The target was a bacterial transcriptional regulator of the PadR family. Its site combined a helical surface rich in tyrosine and nonpolar side chains with a neighbouring loop and strand carrying a run of arginines.

Target sequence: MSTARTSPEDHLPLTPAVFAILLALADGEKHGYAIMQEAREHVSMGPGTLYGTLDRLLTAGLVVETGLSEDERRRYYRVTPLGRRVLTAETARLQRAVAMAQDKGIRPIEVKA

Starting minibinder, 83 residues: SALLARVRELAQELLALLRRVAGDGAEDEEGDDDLYNDTRGLLRMAEDFLADADDDNPSEDDRRFARNMIQELQQMMRRLRAQ

Backbone model:
Amino acid sequence: MSTARTSPEDHLPLTPAVFAILLALADGEKHGYAIMQEAREHVSMGPGTLYGTLDRLLTAGLVVETGLSEDERRRYYRVTPLGRRVLTAETARLQRAVAMAQDKGIRPIEVKA
Amino acid sequence: SALLARVRELAQELLALLRRVAGDGAEDEEGDDDLYNDTRGLLRMAEDFLADADDDNPSEDDRRFARNMIQELQQMMRRLRAQ
Repeated sequence: MSTARTSPEDHLPLTPAVFAILLALADGEKHGYAIMQEAREHVSMGPGTLYGTLDRLLTAGLVVETGLSEDERRRYYRVTPLGRRVLTAETARLQRAVAMAQDKGIRPIEVKA
Repeated sequence: SALLARVRELAQELLALLRRVAGDGAEDEEGDDDLYNDTRGLLRMAEDFLADADDDNPSEDDRRFARNMIQELQQMMRRLRAQ
């Protein structure tokens, strides 16, 4: 009854680090080093920033730790259903921002992958 | 494997260097120094990787992570030595 929370929009806008980490986890659980390597495709990120950001995401309920059973010692992280809704909402926010910029004649420079 | 042994050796060297530069117990402390926070994070990454990797028969993904981690550990030690 008490609330806590929380529509996904209450978490927006995401910082670049949060967005990169959630995006890295969108296709499956990963351990910290794998998350950092994928996030570095988008942002500059060191190990300290990675774990500090993951701790905040754990506290906010956007990710959870997995793989901490007796049979598995490497710490993996997975995005939660709320975290996935937040990532989706942020993607929609960015899409609207791009559309608004394009309405004023601002076009992204195309970069080949 | 030689790659995993090298990761373990470098992680041990980095931990010893962190203790020398920042004092005993620094590996457990939270602080404001970005370099020491990055060092602790990298040591945690190495520890987690070594705990799960099959030392006798690492997968190709494990070997790739090990090679990348060796470079990260070496770079971090250079940063600490430059203090």

All structures and outcomes here were computed, and none was measured in a lab.

At the start, the binder's second helix ran from target Pro47, past Tyr51, to Arg73 and Arg74, while its third helix covered target Tyr33. Each variant was compared with the parent sequence, meaning the best design up to that point.

Changing aspartate 38 to leucine made the modelled interaction much weaker. On the binder's second helix, Asp38 had rested against target Gly46 and Pro47 and hydrogen-bonded to the Gly48 backbone. Leucine cannot make that bond, but with no reliable pose for the variant, the cause remained uncertain.

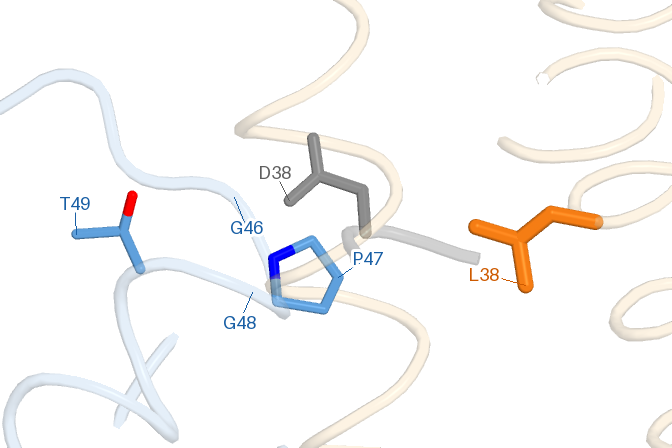
Aspartate 38 (gray) to leucine (orange), overlaid on the parent pose, with target Gly46 to Thr49 in blue. Here and below, any dashes link polar atoms that lie close in one sampled model; only those that persist from model to model count as bonds in the text.

Combining aspartate 38 to alanine with phenylalanine 49 to histidine left the ranking about level. Ala38 only grazed target Gly48, while His49 lay against target Tyr33. The binder shifted, bringing its Glu9 and Glu13 to target Tyr33 and Arg40, which may have offset the lost hydrogen bond. Neither substitution was kept.

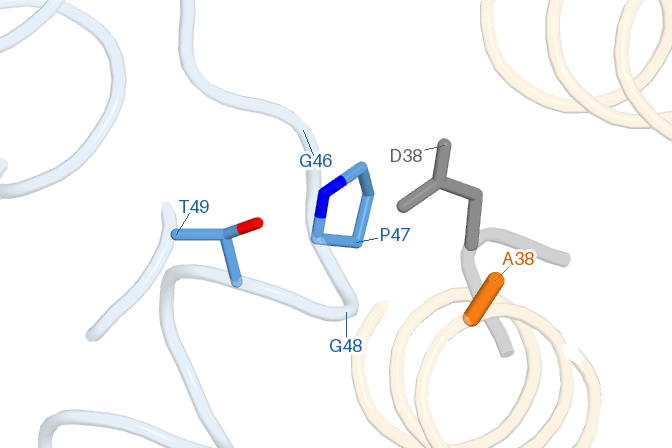
Aspartate 38 to alanine, beside target Gly46 to Thr49.

Predicted binding was essentially unchanged by aspartate 24 to proline, and the parent sequence stayed. Neither residue made a lasting target contact from this loop. Binder Asp52 lost its hydrogen bonds to the backbone of target Arg73 and Arg74, at no evident cost.

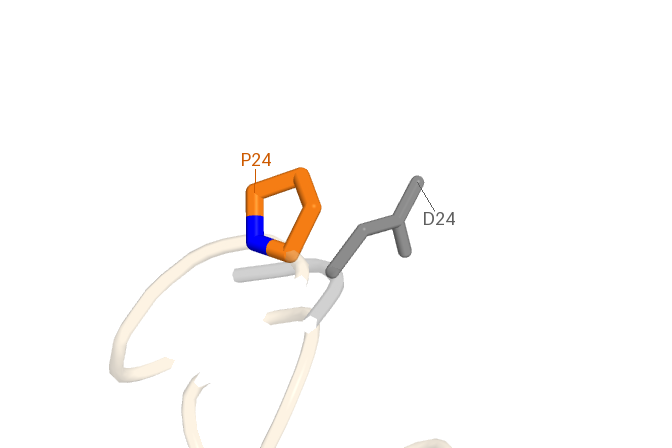
Aspartate 24 to proline, with no target residue near enough to draw.

With aspartate 38 to proline, the design ranked far lower. No dependable pose emerged. Proline removes the group that bonded to target Gly48 and can distort a helix, so either effect could have contributed.

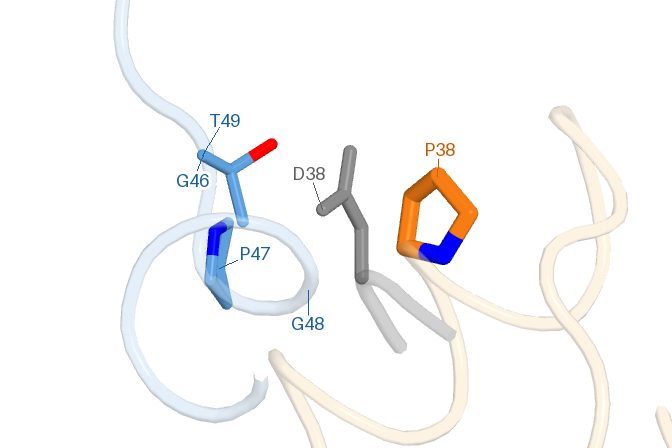
Aspartate 38 to proline, near target Gly46 to Thr49.

Leucine 42 to valine weakened predicted binding. Both side chains touched target Pro47 from the second helix, but valine is shorter and branches at its beta carbon, which may have suited the packing or the helix less well.

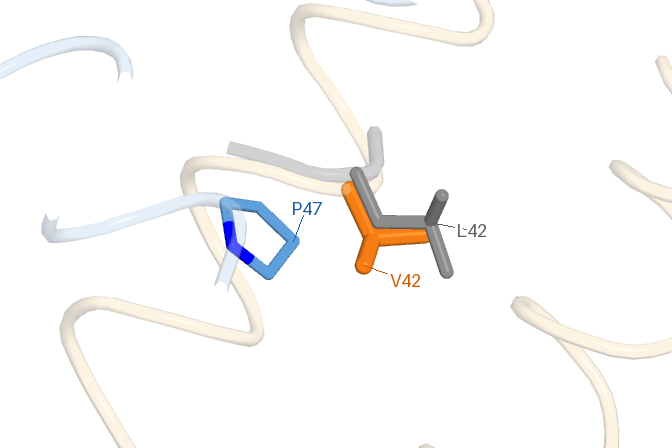
Leucine 42 to valine, next to target Pro47.

Pairing aspartate 52 to glutamate with glutamate 72 to asparagine made the modelled interface deteriorate sharply. Binder Asp52 had bonded to the backbone of the arginine loop and formed a salt bridge with target Arg74. Binder Glu72 had leaned on target Tyr33 and paired with Arg40. The variant could not be placed reliably, and this pair alone could not show which substitution mattered more.

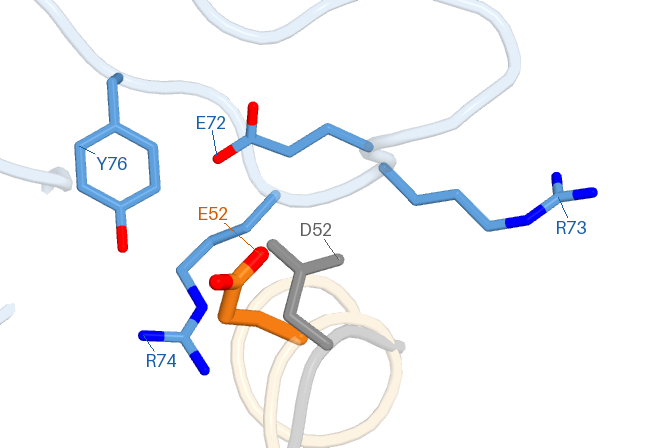
Aspartate 52 to glutamate, overlaid on the parent pose, with target Glu72, Arg73, Arg74 and Tyr76.

Aspartate 38 to tyrosine ranked about the same and was not retained. The ring kept contact with target Pro47 but lacked the bond to Gly48. New hydrogen bonds from binder Asp32 to target Thr49 and from binder Asp48 to target Tyr51 possibly compensated, so aspartate was not strictly required here.

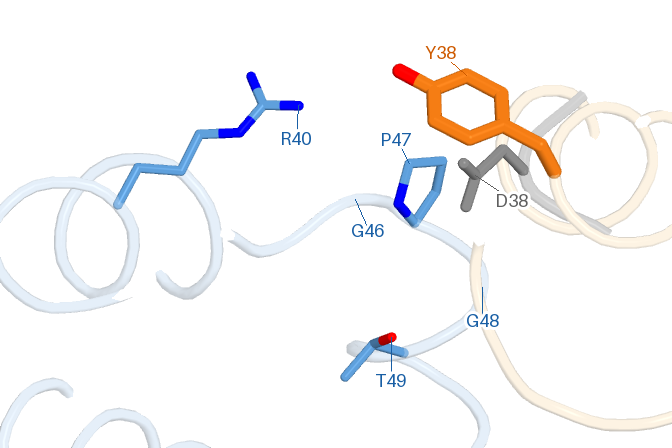
Aspartate 38 to tyrosine, with target Arg40 and Gly46 to Thr49.

The glutamate 72 to alanine variant was predicted to bind more weakly. Alanine reached neither target Tyr33 nor Arg40. Glutamate probably suited this spot because its methylene groups could lie against the ring while its carboxylate met the arginine's positive charge.

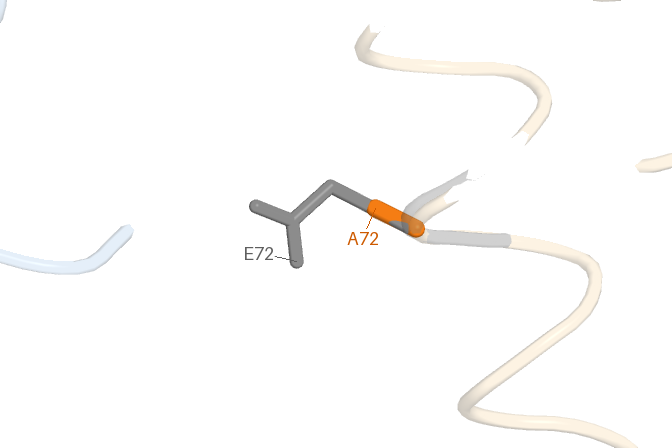
Glutamate 72 to alanine, with the parent binder overlaid on the new pose and no target residue near enough to draw.

On its own, aspartate 52 to glutamate weakened the modelled interaction. The charge was unchanged, so the extra methylene may have fitted poorly against target Arg73 and Arg74, though there was no trustworthy pose to check. The larger drop in the earlier pair suggested that Asn72 had added a cost.

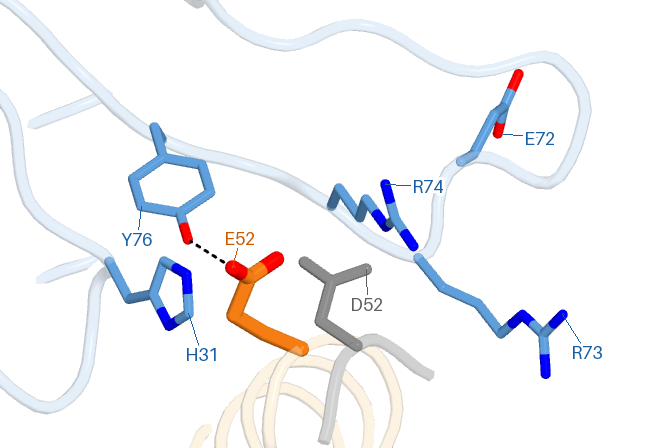
Aspartate 52 to glutamate, among target His31, Glu72, Arg73, Arg74 and Tyr76.

Aspartate 52 to glycine improved the modelled interface, and this variant became the parent sequence. Glycine gave up the salt bridge and only brushed target Arg74, but binder Asp48 gained a hydrogen bond to the backbone of target Arg75. Removing the side chain may have let the helix settle better against that strand. Even a residue with attractive-looking contacts can be worth replacing.

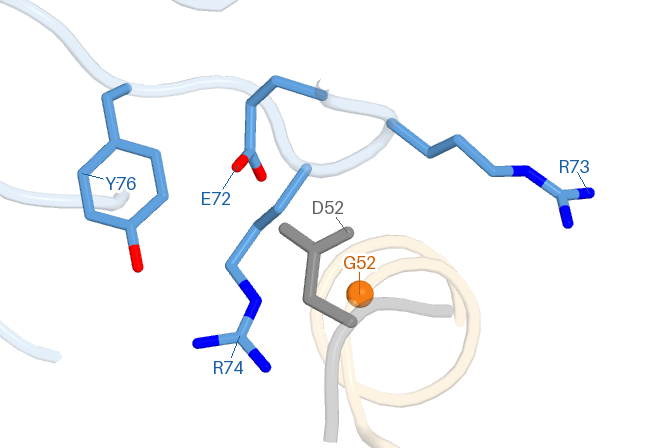
Aspartate 52 to glycine, beside target Glu72, Arg73, Arg74 and Tyr76.

Together, glutamate 9 to glutamine and aspartate 62 to glutamate ranked lower. Binder position 62 lost its salt bridge to target Arg74. The pose also moved, drawing the first helix toward target Tyr33, Met36 and Arg40, while binder Phe65 left Tyr33 and binder Asp48 lost its bond to Arg75. The exchange appeared unfavorable, but neither substitution was isolated.

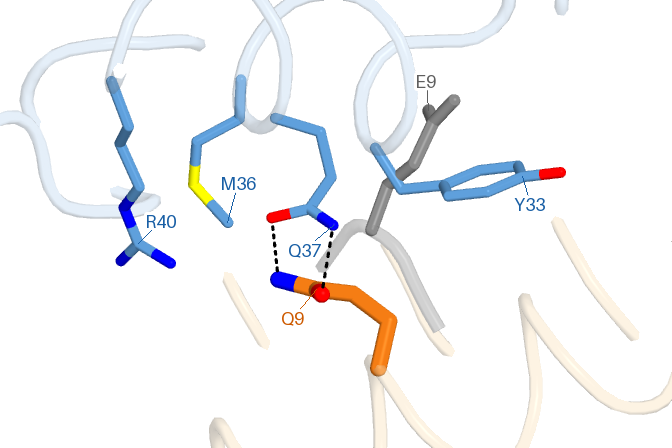
Glutamate 9 to glutamine, with the parent binder overlaid on the new pose near target Tyr33, Met36, Gln37 and Arg40.

After methionine 45 to tryptophan, predicted binding was far weaker. Met45 had nestled among target Tyr33, Met36 and Tyr51, and the variant had no convincing pose. A flexible methionine can follow the shape of a hydrophobic pocket, whereas the rigid indole was probably too large.

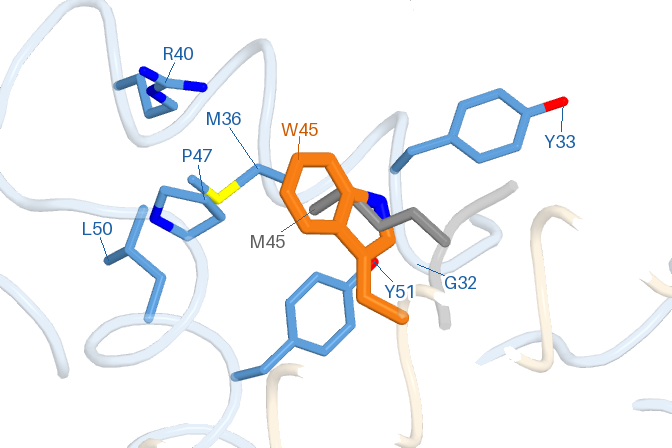
Methionine 45 to tryptophan, amid target residues including Tyr33, Met36, Pro47, Leu50 and Tyr51.

Leucine 42 to isoleucine gave a weaker modelled interaction. Contact with target Pro47 persisted, so the contacts did not explain the drop. Isoleucine has leucine's size but valine's beta branch, which pointed to shape or helix preference.

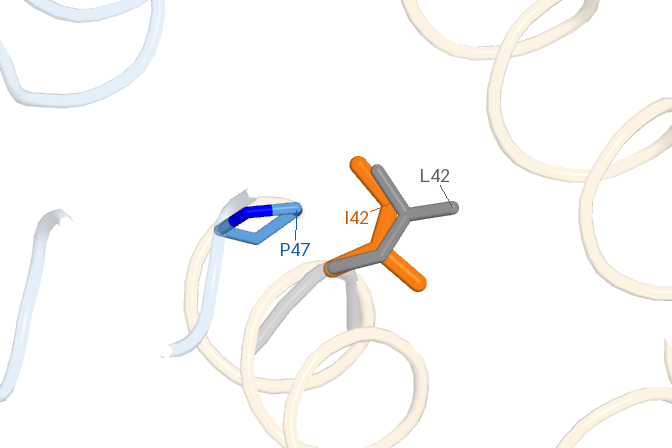
Leucine 42 to isoleucine, next to target Pro47.

The variant with glutamate 47 to phenylalanine and glycine 52 to aspartate ranked far lower. Asp52 regained its salt bridge to target Arg74, while binder Asp48 lost its hold on Arg74 and the Arg75 backbone. That fitted the earlier preference for glycine. Phe47 made no stable target contact, but its share of the loss was unknown.

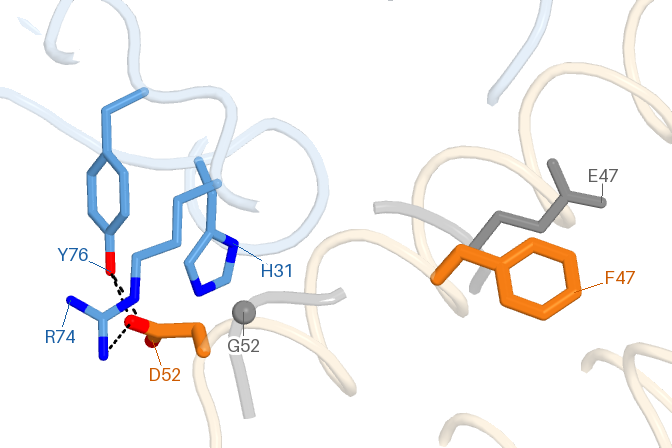
Glycine 52 to aspartate and glutamate 47 to phenylalanine, with target His31, Arg74 and Tyr76.

Aspartate 38 to asparagine plus aspartate 62 to glutamate greatly weakened predicted binding. The pair altered the partners of target Gly48 and Arg74, at opposite ends of the site, and left the pose unresolved. Glu62 had now appeared in two lower-ranked variants, but never alone.

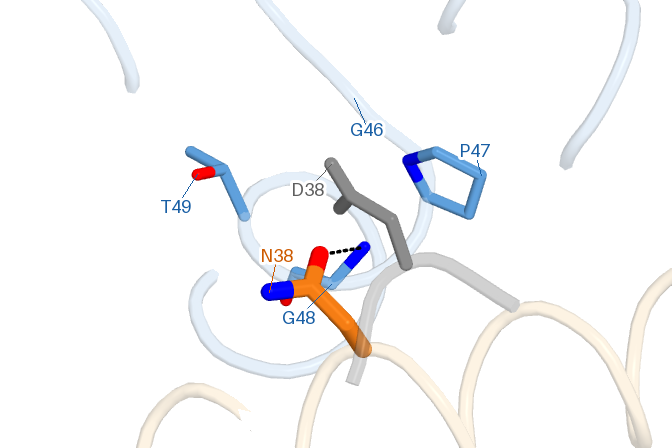
Aspartate 38 to asparagine, near target Gly46 to Thr49.

Tyrosine 36 to leucine plus aspartate 61 to glutamate strengthened the modelled interaction, and both entered the parent sequence. Binder position 36 had no persistent target contact before or after. The longer Glu61 just reached target His31, and binder Asn68 gained a hydrogen bond to target Tyr33. The third helix may have been better seated, though neither substitution could be credited separately.

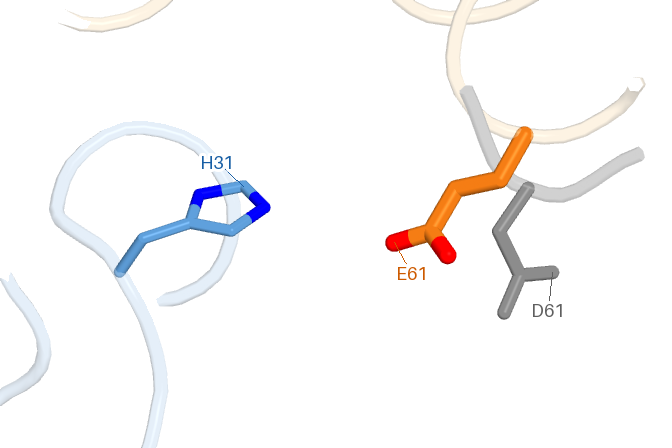
Aspartate 61 to glutamate, beside target His31.

With aspartate 38 to glycine, the modelled interface deteriorated severely. Glycine only skimmed target Pro47 and Gly48, and farther along, binder Asp48 lost its contacts with target Arg74 and Arg75. Unlike the alanine and tyrosine variants, this one gained no polar contacts to replace the Gly48 bond. Glycine's flexibility may also have loosened the helix.

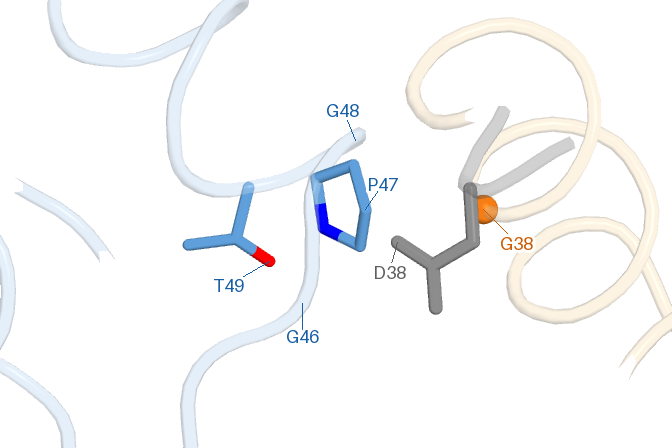
Aspartate 38 to glycine, with target Gly46 to Thr49.

Leucine 42 to tyrosine lowered the ranking. Tyrosine still met target Pro47 and added a hydrogen bond to Arg40, but binder Asn68 lost its bond to target Tyr33. Taken with valine and isoleucine, this suggested that leucine's particular shape mattered more than an extra polar contact.

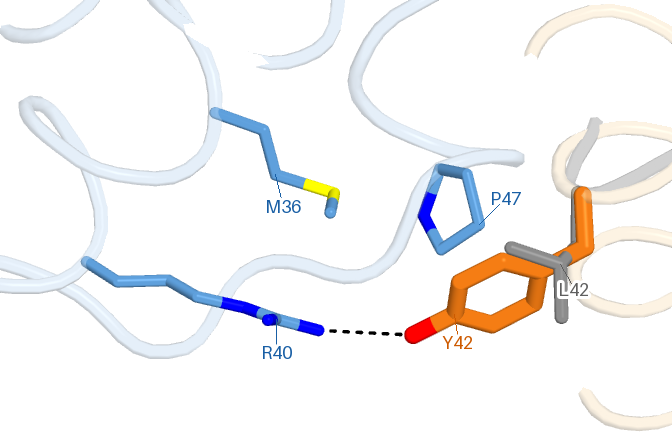
Leucine 42 to tyrosine, near target Met36, Arg40 and Pro47.

The aspartate 48 to asparagine variant was predicted to bind more tightly and was carried forward. Asn48 kept the bond to the target Arg75 backbone and lay against both Arg74 and Arg75. The backbone of binder Phe49 bonded to target Arg74, and binder Met45 extended its packing to target Pro47 and Leu50. An amide can donate as well as accept hydrogen bonds, which may have suited this backbone better than a negative charge, despite the nearby arginines.

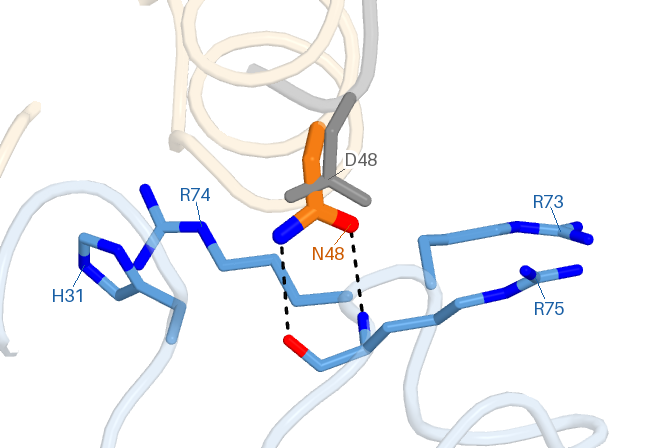
Aspartate 48 to asparagine, with target His31, Arg73, Arg74 and Arg75.

That variant was the best overall and ranked far higher than the start. It carried tyrosine 36 to leucine, aspartate 48 to asparagine, aspartate 52 to glycine and aspartate 61 to glutamate.

Final sequence: SALLARVRELAQELLALLRRVAGDGAEDEEGDDDLLNDTRGLLRMAENFLAGADDDNPSEEDRRFARNMIQELQQMMRRLRAQ

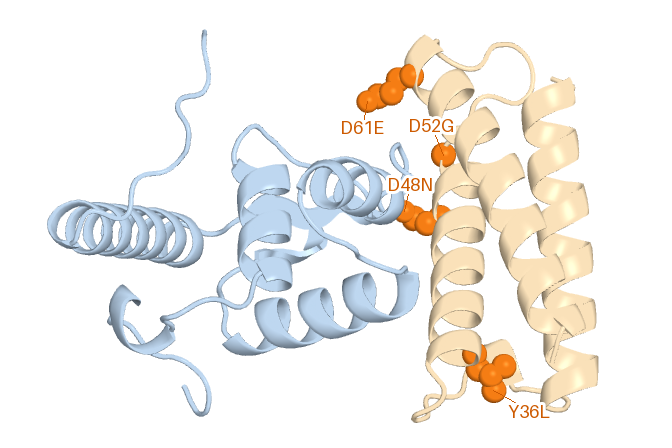
The final complex, with the target in pale blue, the binder in pale orange and side chains differing from the start as orange spheres.

The predictions favored a binder with a well-fitted nonpolar centre: flexible Met45 among target Tyr33, Met36, Leu50 and Tyr51, and Leu42 against target Pro47. Binder Phe65, Asn68 and Met69 also covered target Tyr33, although they were never varied. Around that centre, the preferred design kept the acidic Asp38 at the target Gly48 backbone, Glu72 at target Arg40 and, on less direct evidence, Asp62 at target Arg74. Along the arginine loop and strand, neutral Asn48 and tiny Gly52 were favored over simple charge matching, while Leu36 and Glu61 were supported only as a pair. The predictions argued against tryptophan at binder position 45, beta-branched residues or tyrosine at 42, an acid at 52, alanine at 72, and leucine, proline or glycine at 38.